# Fitting an antibody to a helical surface of mixed chemistry

The helical site on this DUF1311 domain-containing protein sets acidic side chains beside valines and isoleucines. A binder has to cover the oily groups without leaving the charged ones cut off from both water and polar partners.

The target sequence: MKKNLLTVLLLLLSVGITQAQTREKAQTQDAETKEAINAFKTVDAELNAVFSKILTQYKSDTEFIKNVKEAQELWLKFRAAEVKAKFPDRTPGTYASGHTICVNDYLTELTVSRIVTLKIWLNGTYEGDICSGSVKIN

The starting antibody Fv: VH: EVQLVESGGGLVQPGGSLRLSCAASGYTFGSRWMHWVRQAPGKGLEWIGEIDRSDGSTNYADSVKGRFTISADTSKNTAYLQMNSLRAEDTAVYYCARRDRIDPLGYWGQGTLVTVSS VL: DIQMTQSPSSLSASVGDRVTITCRASQSVNLKLHWYQQKPGKAPKLLIKYIVLLESGVPSRFSGSRSGTDFTLTISSLQPEDFATYYCQQSYSTPWTFGQGTKVEIK

Predicted starting complex, target first:
């Protein structure tokens, strides 16, 4: 027990520095995970808002309303299935620690794509568009 | 929270070299990509390259390919732009930028001016 | 390489006007089209991502849309603080490319 106090202090400082670096990395990943979850929640809320606005603006076109509701229900099932296809259930520990980030980023991508498609009905189209279908004329 | 600070800009003669640094601070775990974008005085934005910090792979715009090299210090939160064989048309403000999660450049530095003039 | 062609190169409008800026891609960029705002002497600021998604803190008077390979940034009621240059940018393939920019002047 007559070892150099300086040597013991240097070892304790080295362990402390390593623990601080590990803690900082874990905190940064937790923040990115929360950010990815919130980004998906934001686009999912925007999807719902866009869909509700379409239902309001087109309420007099009962056949379109019936069909767009069915399309949206099927699309929500499709979104869930796409996530399962890309990230199938695996033995615990198979996926990296950032897996939740990747799942939410994929959900965000799929949801943004649907928002763009649905916004066709909010944007409308030009008079004389032979492909207008149910889309309102501006 | 994410802050990017470029440094190393200045006046250099044609044919000369210059090394820019991009120091990042704040919570930025998981952001693999660092980008460089430049803007000549009174002109638009030009993407010039990127580095994937996870494996060191890079991509460059044709205008700088073979003359510029992007690198990163894995022990620091810093990326570098080595500019060689500089030309007058390389005169610009140089920005470093990071992605907002997937693709879009959500985080930008203030820029550093590089002037290439005889 | 994917070229991004913006129009107009500049415009002047009054406060309260509806402003429309167009960006055309030379080929498909899928959903990877973004809009940036840049004020004099400042770095660009991400405004709209993935064609339609407003960045946090961006006022709702800004909106984005797509028709084929044509992309539109709309300011529904122009405000004095909207004086800036606007850029579209594709992130579908490297090299990433910006449009030439559209300078919006408030009259």

The structures and effects described here come from a structural model, so they are plausible predictions that no experiment has checked. Antibody residues are labelled heavy or light and numbered sequentially along each chain, and unlabelled residues belong to the target. Each round mutates the running best.

## Round 1: heavy T28P

Heavy T28, in CDR-H1, has no lasting contact with the target. With proline there, predicted affinity is essentially unchanged. The ring only grazes the target's own T28, probably too lightly to matter, and the starting design stays the running best.

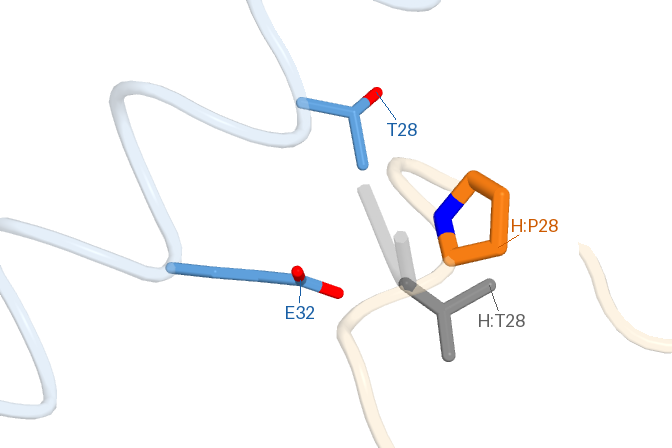
Heavy T28P with target T28 and E32, showing the old side chain in gray, the new one in orange and target residues in blue. The close-ups each come from a single predicted structure, whose polar contacts are dashed; only those that persist from model to model count as bonds in the text.

## Round 2: light L31I

Light L31, in CDR-L1, rests against V112, S113 and V116. Switching to isoleucine increases predicted affinity sharply, and the mutation is kept. The new residue touches the same partners, so the contacts alone do not explain the gain. Its shape may simply fit this helix better.

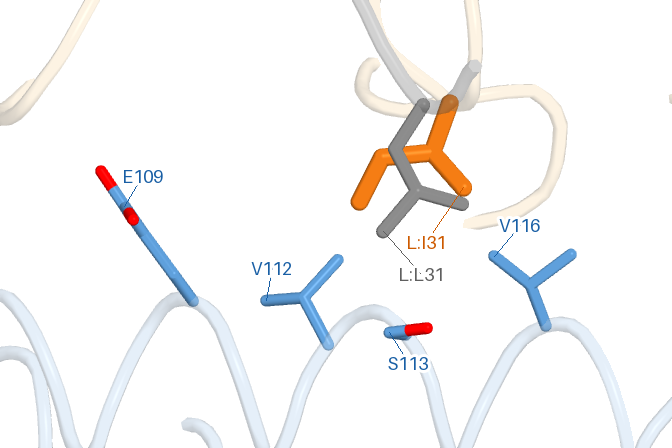
Light L31I with target E109, V112, S113 and V116.

## Round 3: light Y50W + light L53I

In CDR-L2, light Y50 touches V112, while light L53 lies against V112 and I115. Predicted affinity increases, and both mutations carry forward.

Light W50 spans V43, T108 and V112, and light I53 meets V43 and E46. The larger ring plausibly covers more nonpolar surface, though either mutation could be responsible. Meanwhile, heavy R98 replaces heavy R101 in a salt bridge with E35.

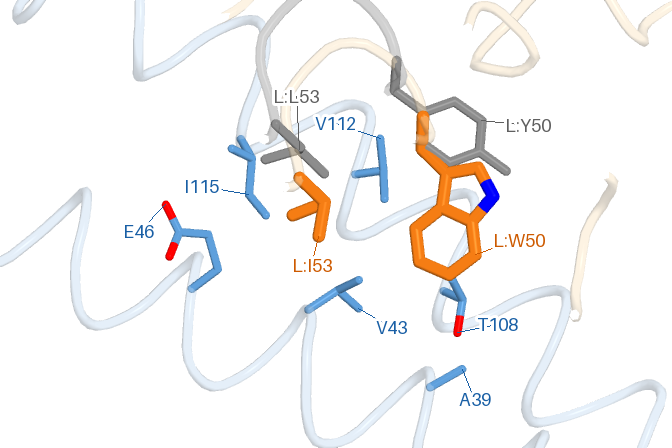
Light Y50W + light L53I with target V43, E46, T108, V112 and I115.

## Round 4: heavy R101M + light I31T

Heavy R101, in CDR-H3, forms a salt bridge with D105 and leans on A36 and A39. Light I31 now contacts E109 and V112. The pair brings a large decrease in predicted affinity and is discarded.

Methionine keeps only A39, and threonine touches V112 and S113. Losing a charge pair and shrinking a hydrophobic side chain may both contribute.

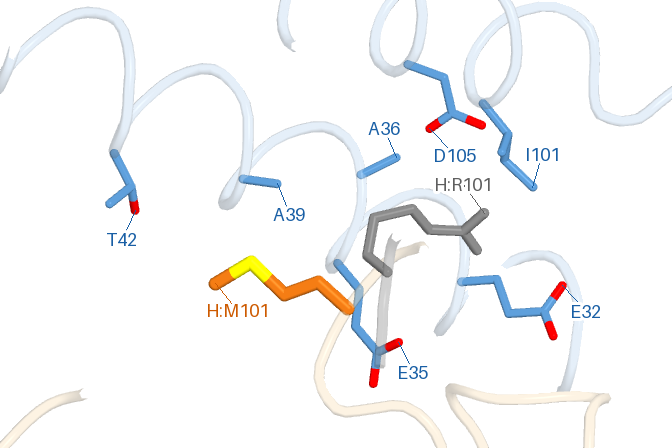
Heavy R101M with target E35, A36, A39 and D105.

## Round 5: light I31L

Light I31, against E109 and V112, reverts to leucine. Predicted affinity decreases, so isoleucine stays. Leucine trades E109 for S113, while light W50 loses V43 and heavy I102 loses T108. The shape of this side chain seems to affect how other loops sit.

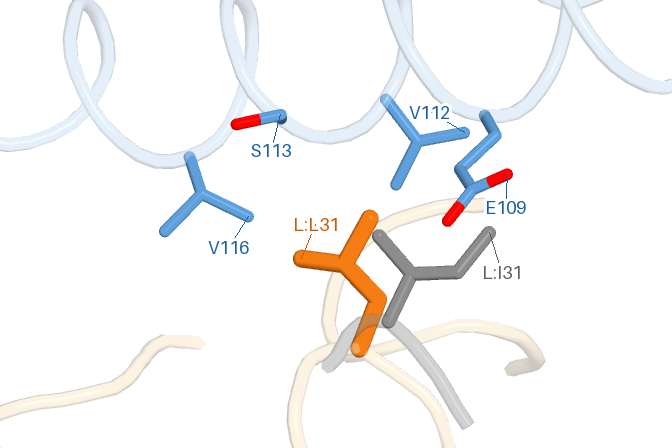
Light I31L with target E109, V112, S113 and V116.

## Round 6: light W50Y + light V52S

Light W50 covers V43, T108 and V112, and light V52 sits against I115, V116 and K119. Together the mutations decrease predicted affinity, and neither is kept.

Tyrosine reaches only V112, and serine exchanges valine's packing for a backbone hydrogen bond to K119. Reduced hydrophobic coverage is a likely cause.

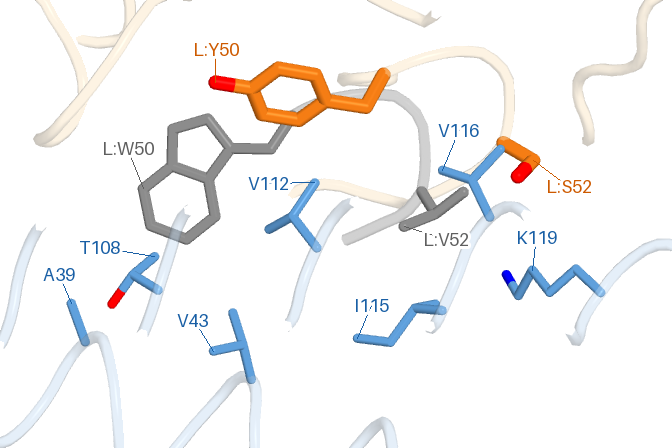
Light W50Y + light V52S with target V43, T108, V112, I115, V116 and K119.

## Round 7: heavy R32P + light V52S

Heavy R32, in CDR-H1, lies against target E32, while light V52 contacts I115, V116 and K119. Predicted affinity decreases steeply, leaving the running best in place.

Proline scarcely reaches E32, serine again makes a backbone hydrogen bond to K119, and the antibody shifts on the target, losing the heavy R98 salt bridge. Proline's rigid backbone may compound the lost valine packing.

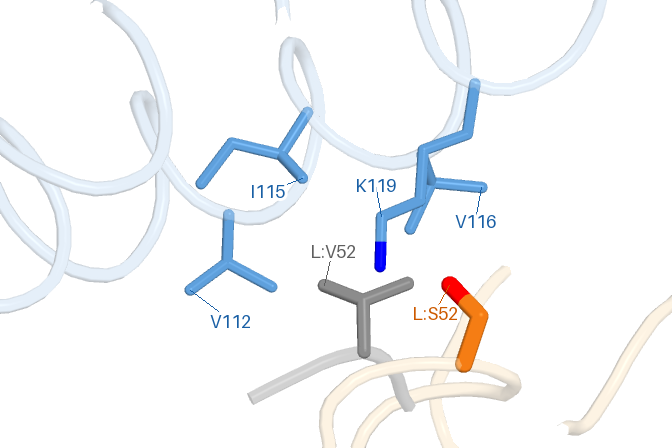
Light V52S with target V112, I115, V116 and K119.

## Round 8: heavy R32F + light I31N

Heavy R32 touches E32, and light I31 touches E109 and V112. Replacing them decreases predicted affinity by a wide margin, so both stay.

Phenylalanine rests on target T28 and E32, and asparagine keeps V112 while hydrogen bonding to S113. These contacts apparently cannot make up for removing a positive charge near a glutamate, putting an amide on a nonpolar patch, or both.

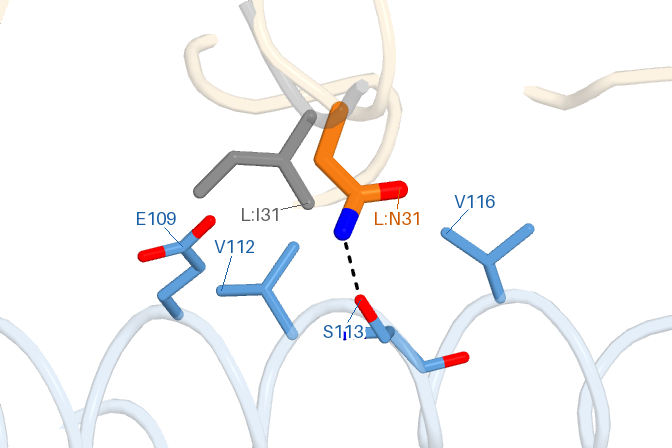
Light I31N with target E109, V112, S113 and V116.

## Round 9: light W50M

Light W50, which bridges V43, T108 and V112, becomes methionine. The result is a large decrease in predicted affinity, and tryptophan is retained.

Methionine contacts E109 and V112 but misses V43 and T108, and heavy R98 and heavy I102 also lose contacts. A flexible hydrophobic chain seems a poor substitute for a broad, rigid ring.

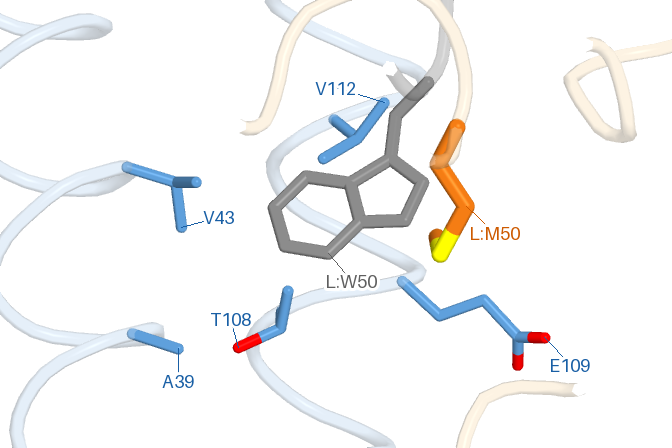
Light W50M with target V43, T108, E109 and V112.

## Round 10: light I31H + light V52I

Light I31 starts against E109 and V112, and light V52 against I115, V116 and K119. Predicted affinity decreases, and the pair is dropped.

Histidine hydrogen bonds to D105 and E109 and touches T108 and V112, while light I52 meets V112 and I115. The antibody repositions, however, and the heavy chain's salt bridges to E35 and D105 break, which may outweigh the new bonds.

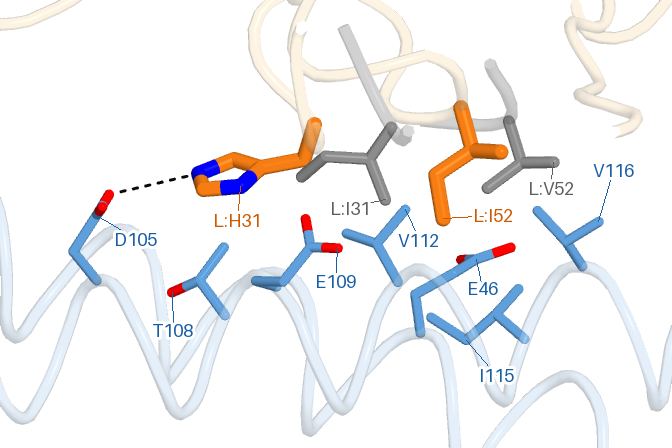
Light I31H + light V52I with target D105, T108, E109, V112 and I115.

## Round 11: light I31L + light V52A

The same positions change: light I31 beside E109 and V112, and light V52 beside I115, V116 and K119. Predicted affinity decreases markedly, so the running best stands.

Leucine contacts V112, S113 and V116, while alanine has just a backbone hydrogen bond to K119. The loss exceeds that from leucine alone in round 5, suggesting that valine's bulk matters.

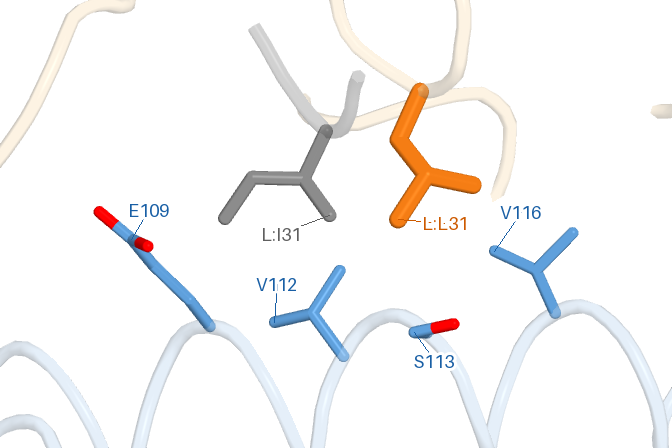
Light I31L with target E109, V112, S113 and V116.

## Round 12: heavy D100S + light E55Q

Neither heavy D100, in CDR-H3, nor light E55, in CDR-L2, touches the target consistently. Neutralizing both increases predicted affinity and gives a new running best.

Heavy S100 hydrogen bonds to E35, while light Q55 stays out of contact. E35 loses its salt bridge with heavy R98 and now lies near the like-charged heavy D103. The new bond and less overall repulsion from an acidic surface may outweigh those costs, although the mutations' shares cannot be separated.

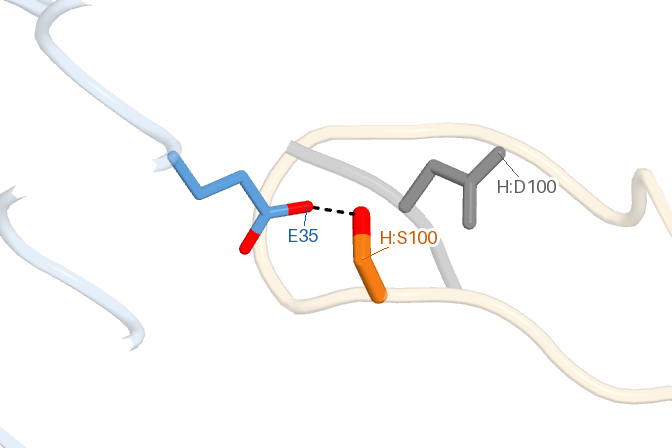
Heavy D100S with target E35.

## Round 13: light I51V

Light I51, in CDR-L2, rests on V116. Trimming it to valine decreases predicted affinity, so isoleucine remains. Valine still reaches V116, but heavy R32 loses a salt bridge to E32 and light N30 a hydrogen bond to E109. The cost may therefore be indirect.

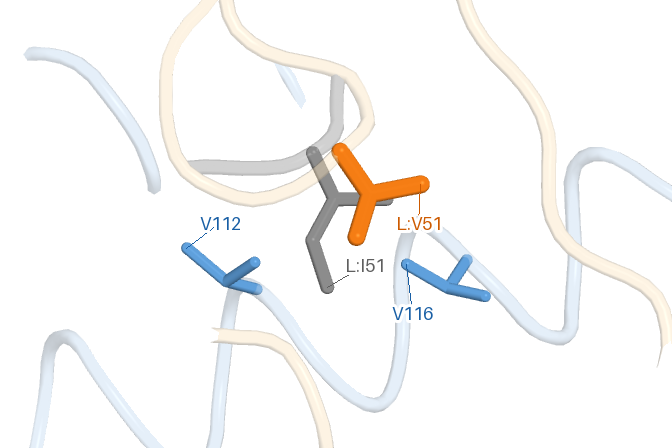
Light I51V with target V112 and V116.

## Round 14: light I31W

Light I31, still on E109 and V112, becomes tryptophan. Predicted affinity holds about level, and the running best is unchanged. The ring preserves both contacts and adds T108, suggesting that there is room for bulk here but little reward for it.

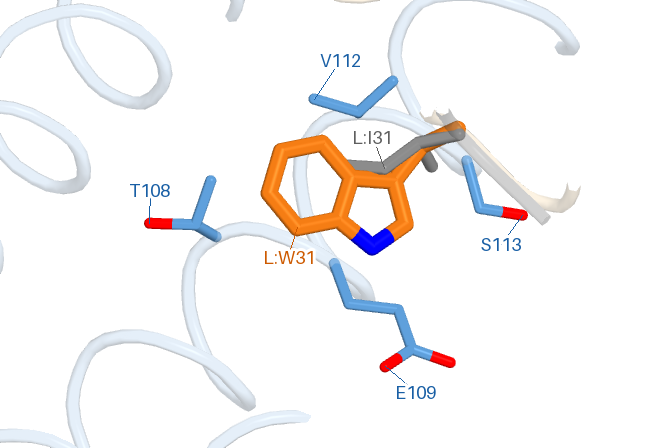
Light I31W with target T108, E109, V112 and S113.

## Round 15: heavy R101N

Heavy R101 now lies along E32 and pairs its charge with D105. With asparagine, predicted affinity decreases, and arginine is kept. The shorter side chain touches target I101 and hydrogen bonds to D105, probably a weaker attraction than the salt bridge it replaces.

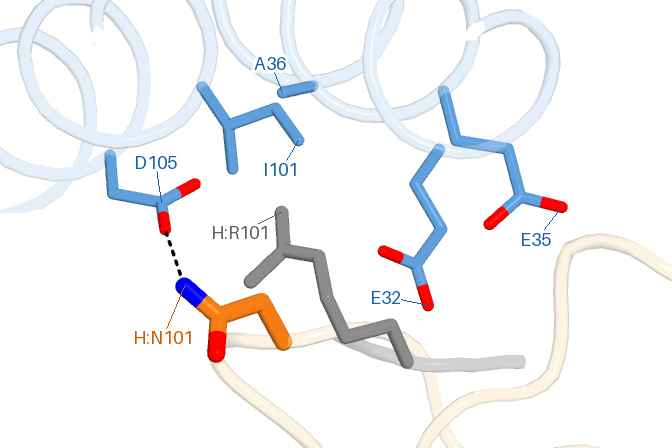
Heavy R101N with target E32, I101 and D105.

## Round 16: heavy S100N

Heavy S100 hydrogen bonds to E35. Asparagine in its place decreases predicted affinity and is not adopted. It touches E35 without forming that bond, and heavy I102 loses its own contact with E35. Serine's small hydroxyl likely suits the spacing better.

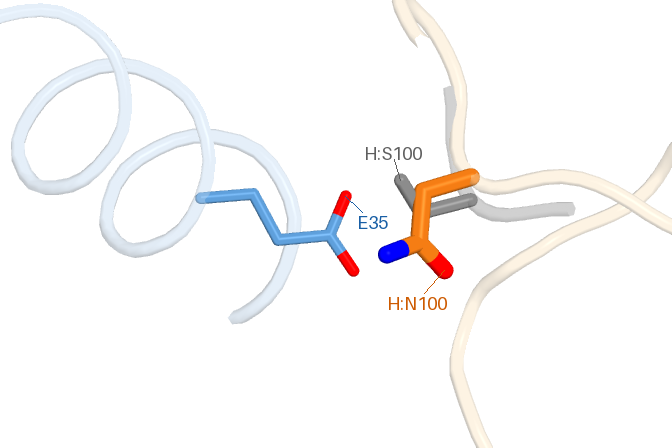
Heavy S100N with target E35.

## Round 17: heavy W33R

Heavy W33, in CDR-H1, makes no persistent target contact. Predicted affinity decreases with arginine, so tryptophan stays. Arginine finds no steady partner either, and heavy I102 slips off E35. Direct contacts do not explain the result, but the tryptophan may support the neighboring loop.

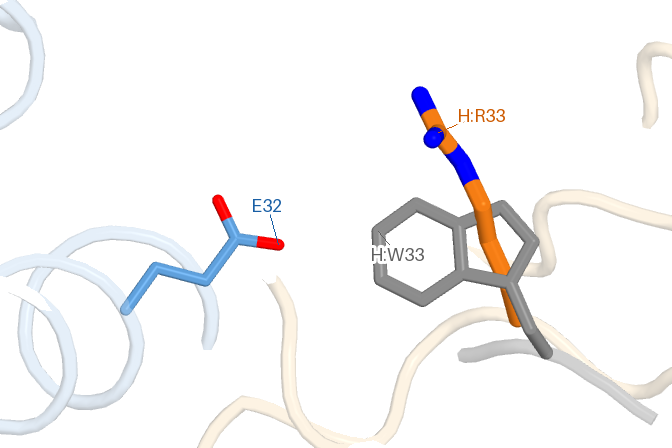
Heavy W33R with target E32.

## The best design

The design from round 12 is the overall best, with predicted affinity far above that of the start. It carries heavy D100S + light L31I + light Y50W + light L53I + light E55Q.

Its sequence: VH: EVQLVESGGGLVQPGGSLRLSCAASGYTFGSRWMHWVRQAPGKGLEWIGEIDRSDGSTNYADSVKGRFTISADTSKNTAYLQMNSLRAEDTAVYYCARRSRIDPLGYWGQGTLVTVSS VL: DIQMTQSPSSLSASVGDRVTITCRASQSVNIKLHWYQQKPGKAPKLLIKWIVILQSGVPSRFSGSRSGTDFTLTISSLQPEDFATYYCQQSYSTPWTFGQGTKVEIK

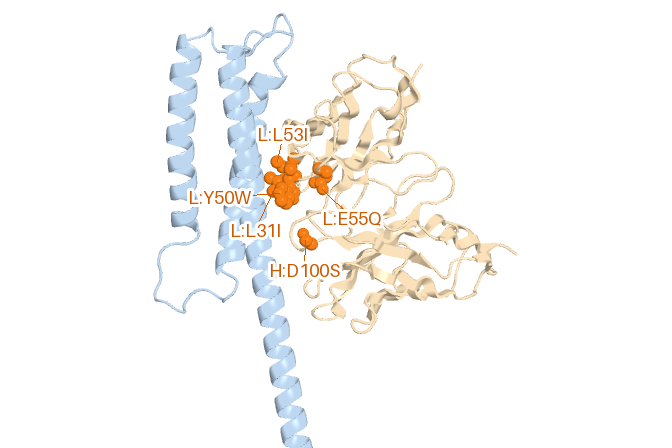
The final complex, with the target in pale blue, the antibody in pale orange and side chains that differ from the start as orange spheres.

## What this target wants

The predictions favor well-fitted hydrophobic side chains on the light chain, over V43, V112, I115 and V116. Light 50 does best with tryptophan's broad ring. Light 31 prefers isoleucine to leucine and tolerates tryptophan, while light 51 prefers isoleucine to valine. Valine suits light 52, and isoleucine at light 53 covers V43, though its benefit is never isolated.

On the heavy chain, the predictions favor partners for the acids: arginine at heavy 101 for D105, serine at heavy 100 for E35 and, less certainly, arginine at heavy 32 for E32. Removing negative charge from the antibody may help, but adding positive charge at the expense of heavy W33 does not.

The modelled results argue against shrinking the hydrophobic residues of CDR-L2 or trading salt bridges for neutral hydrogen bonds. Polar residues at light 31 and light 52 also look unfavorable, although they appear only alongside other mutations.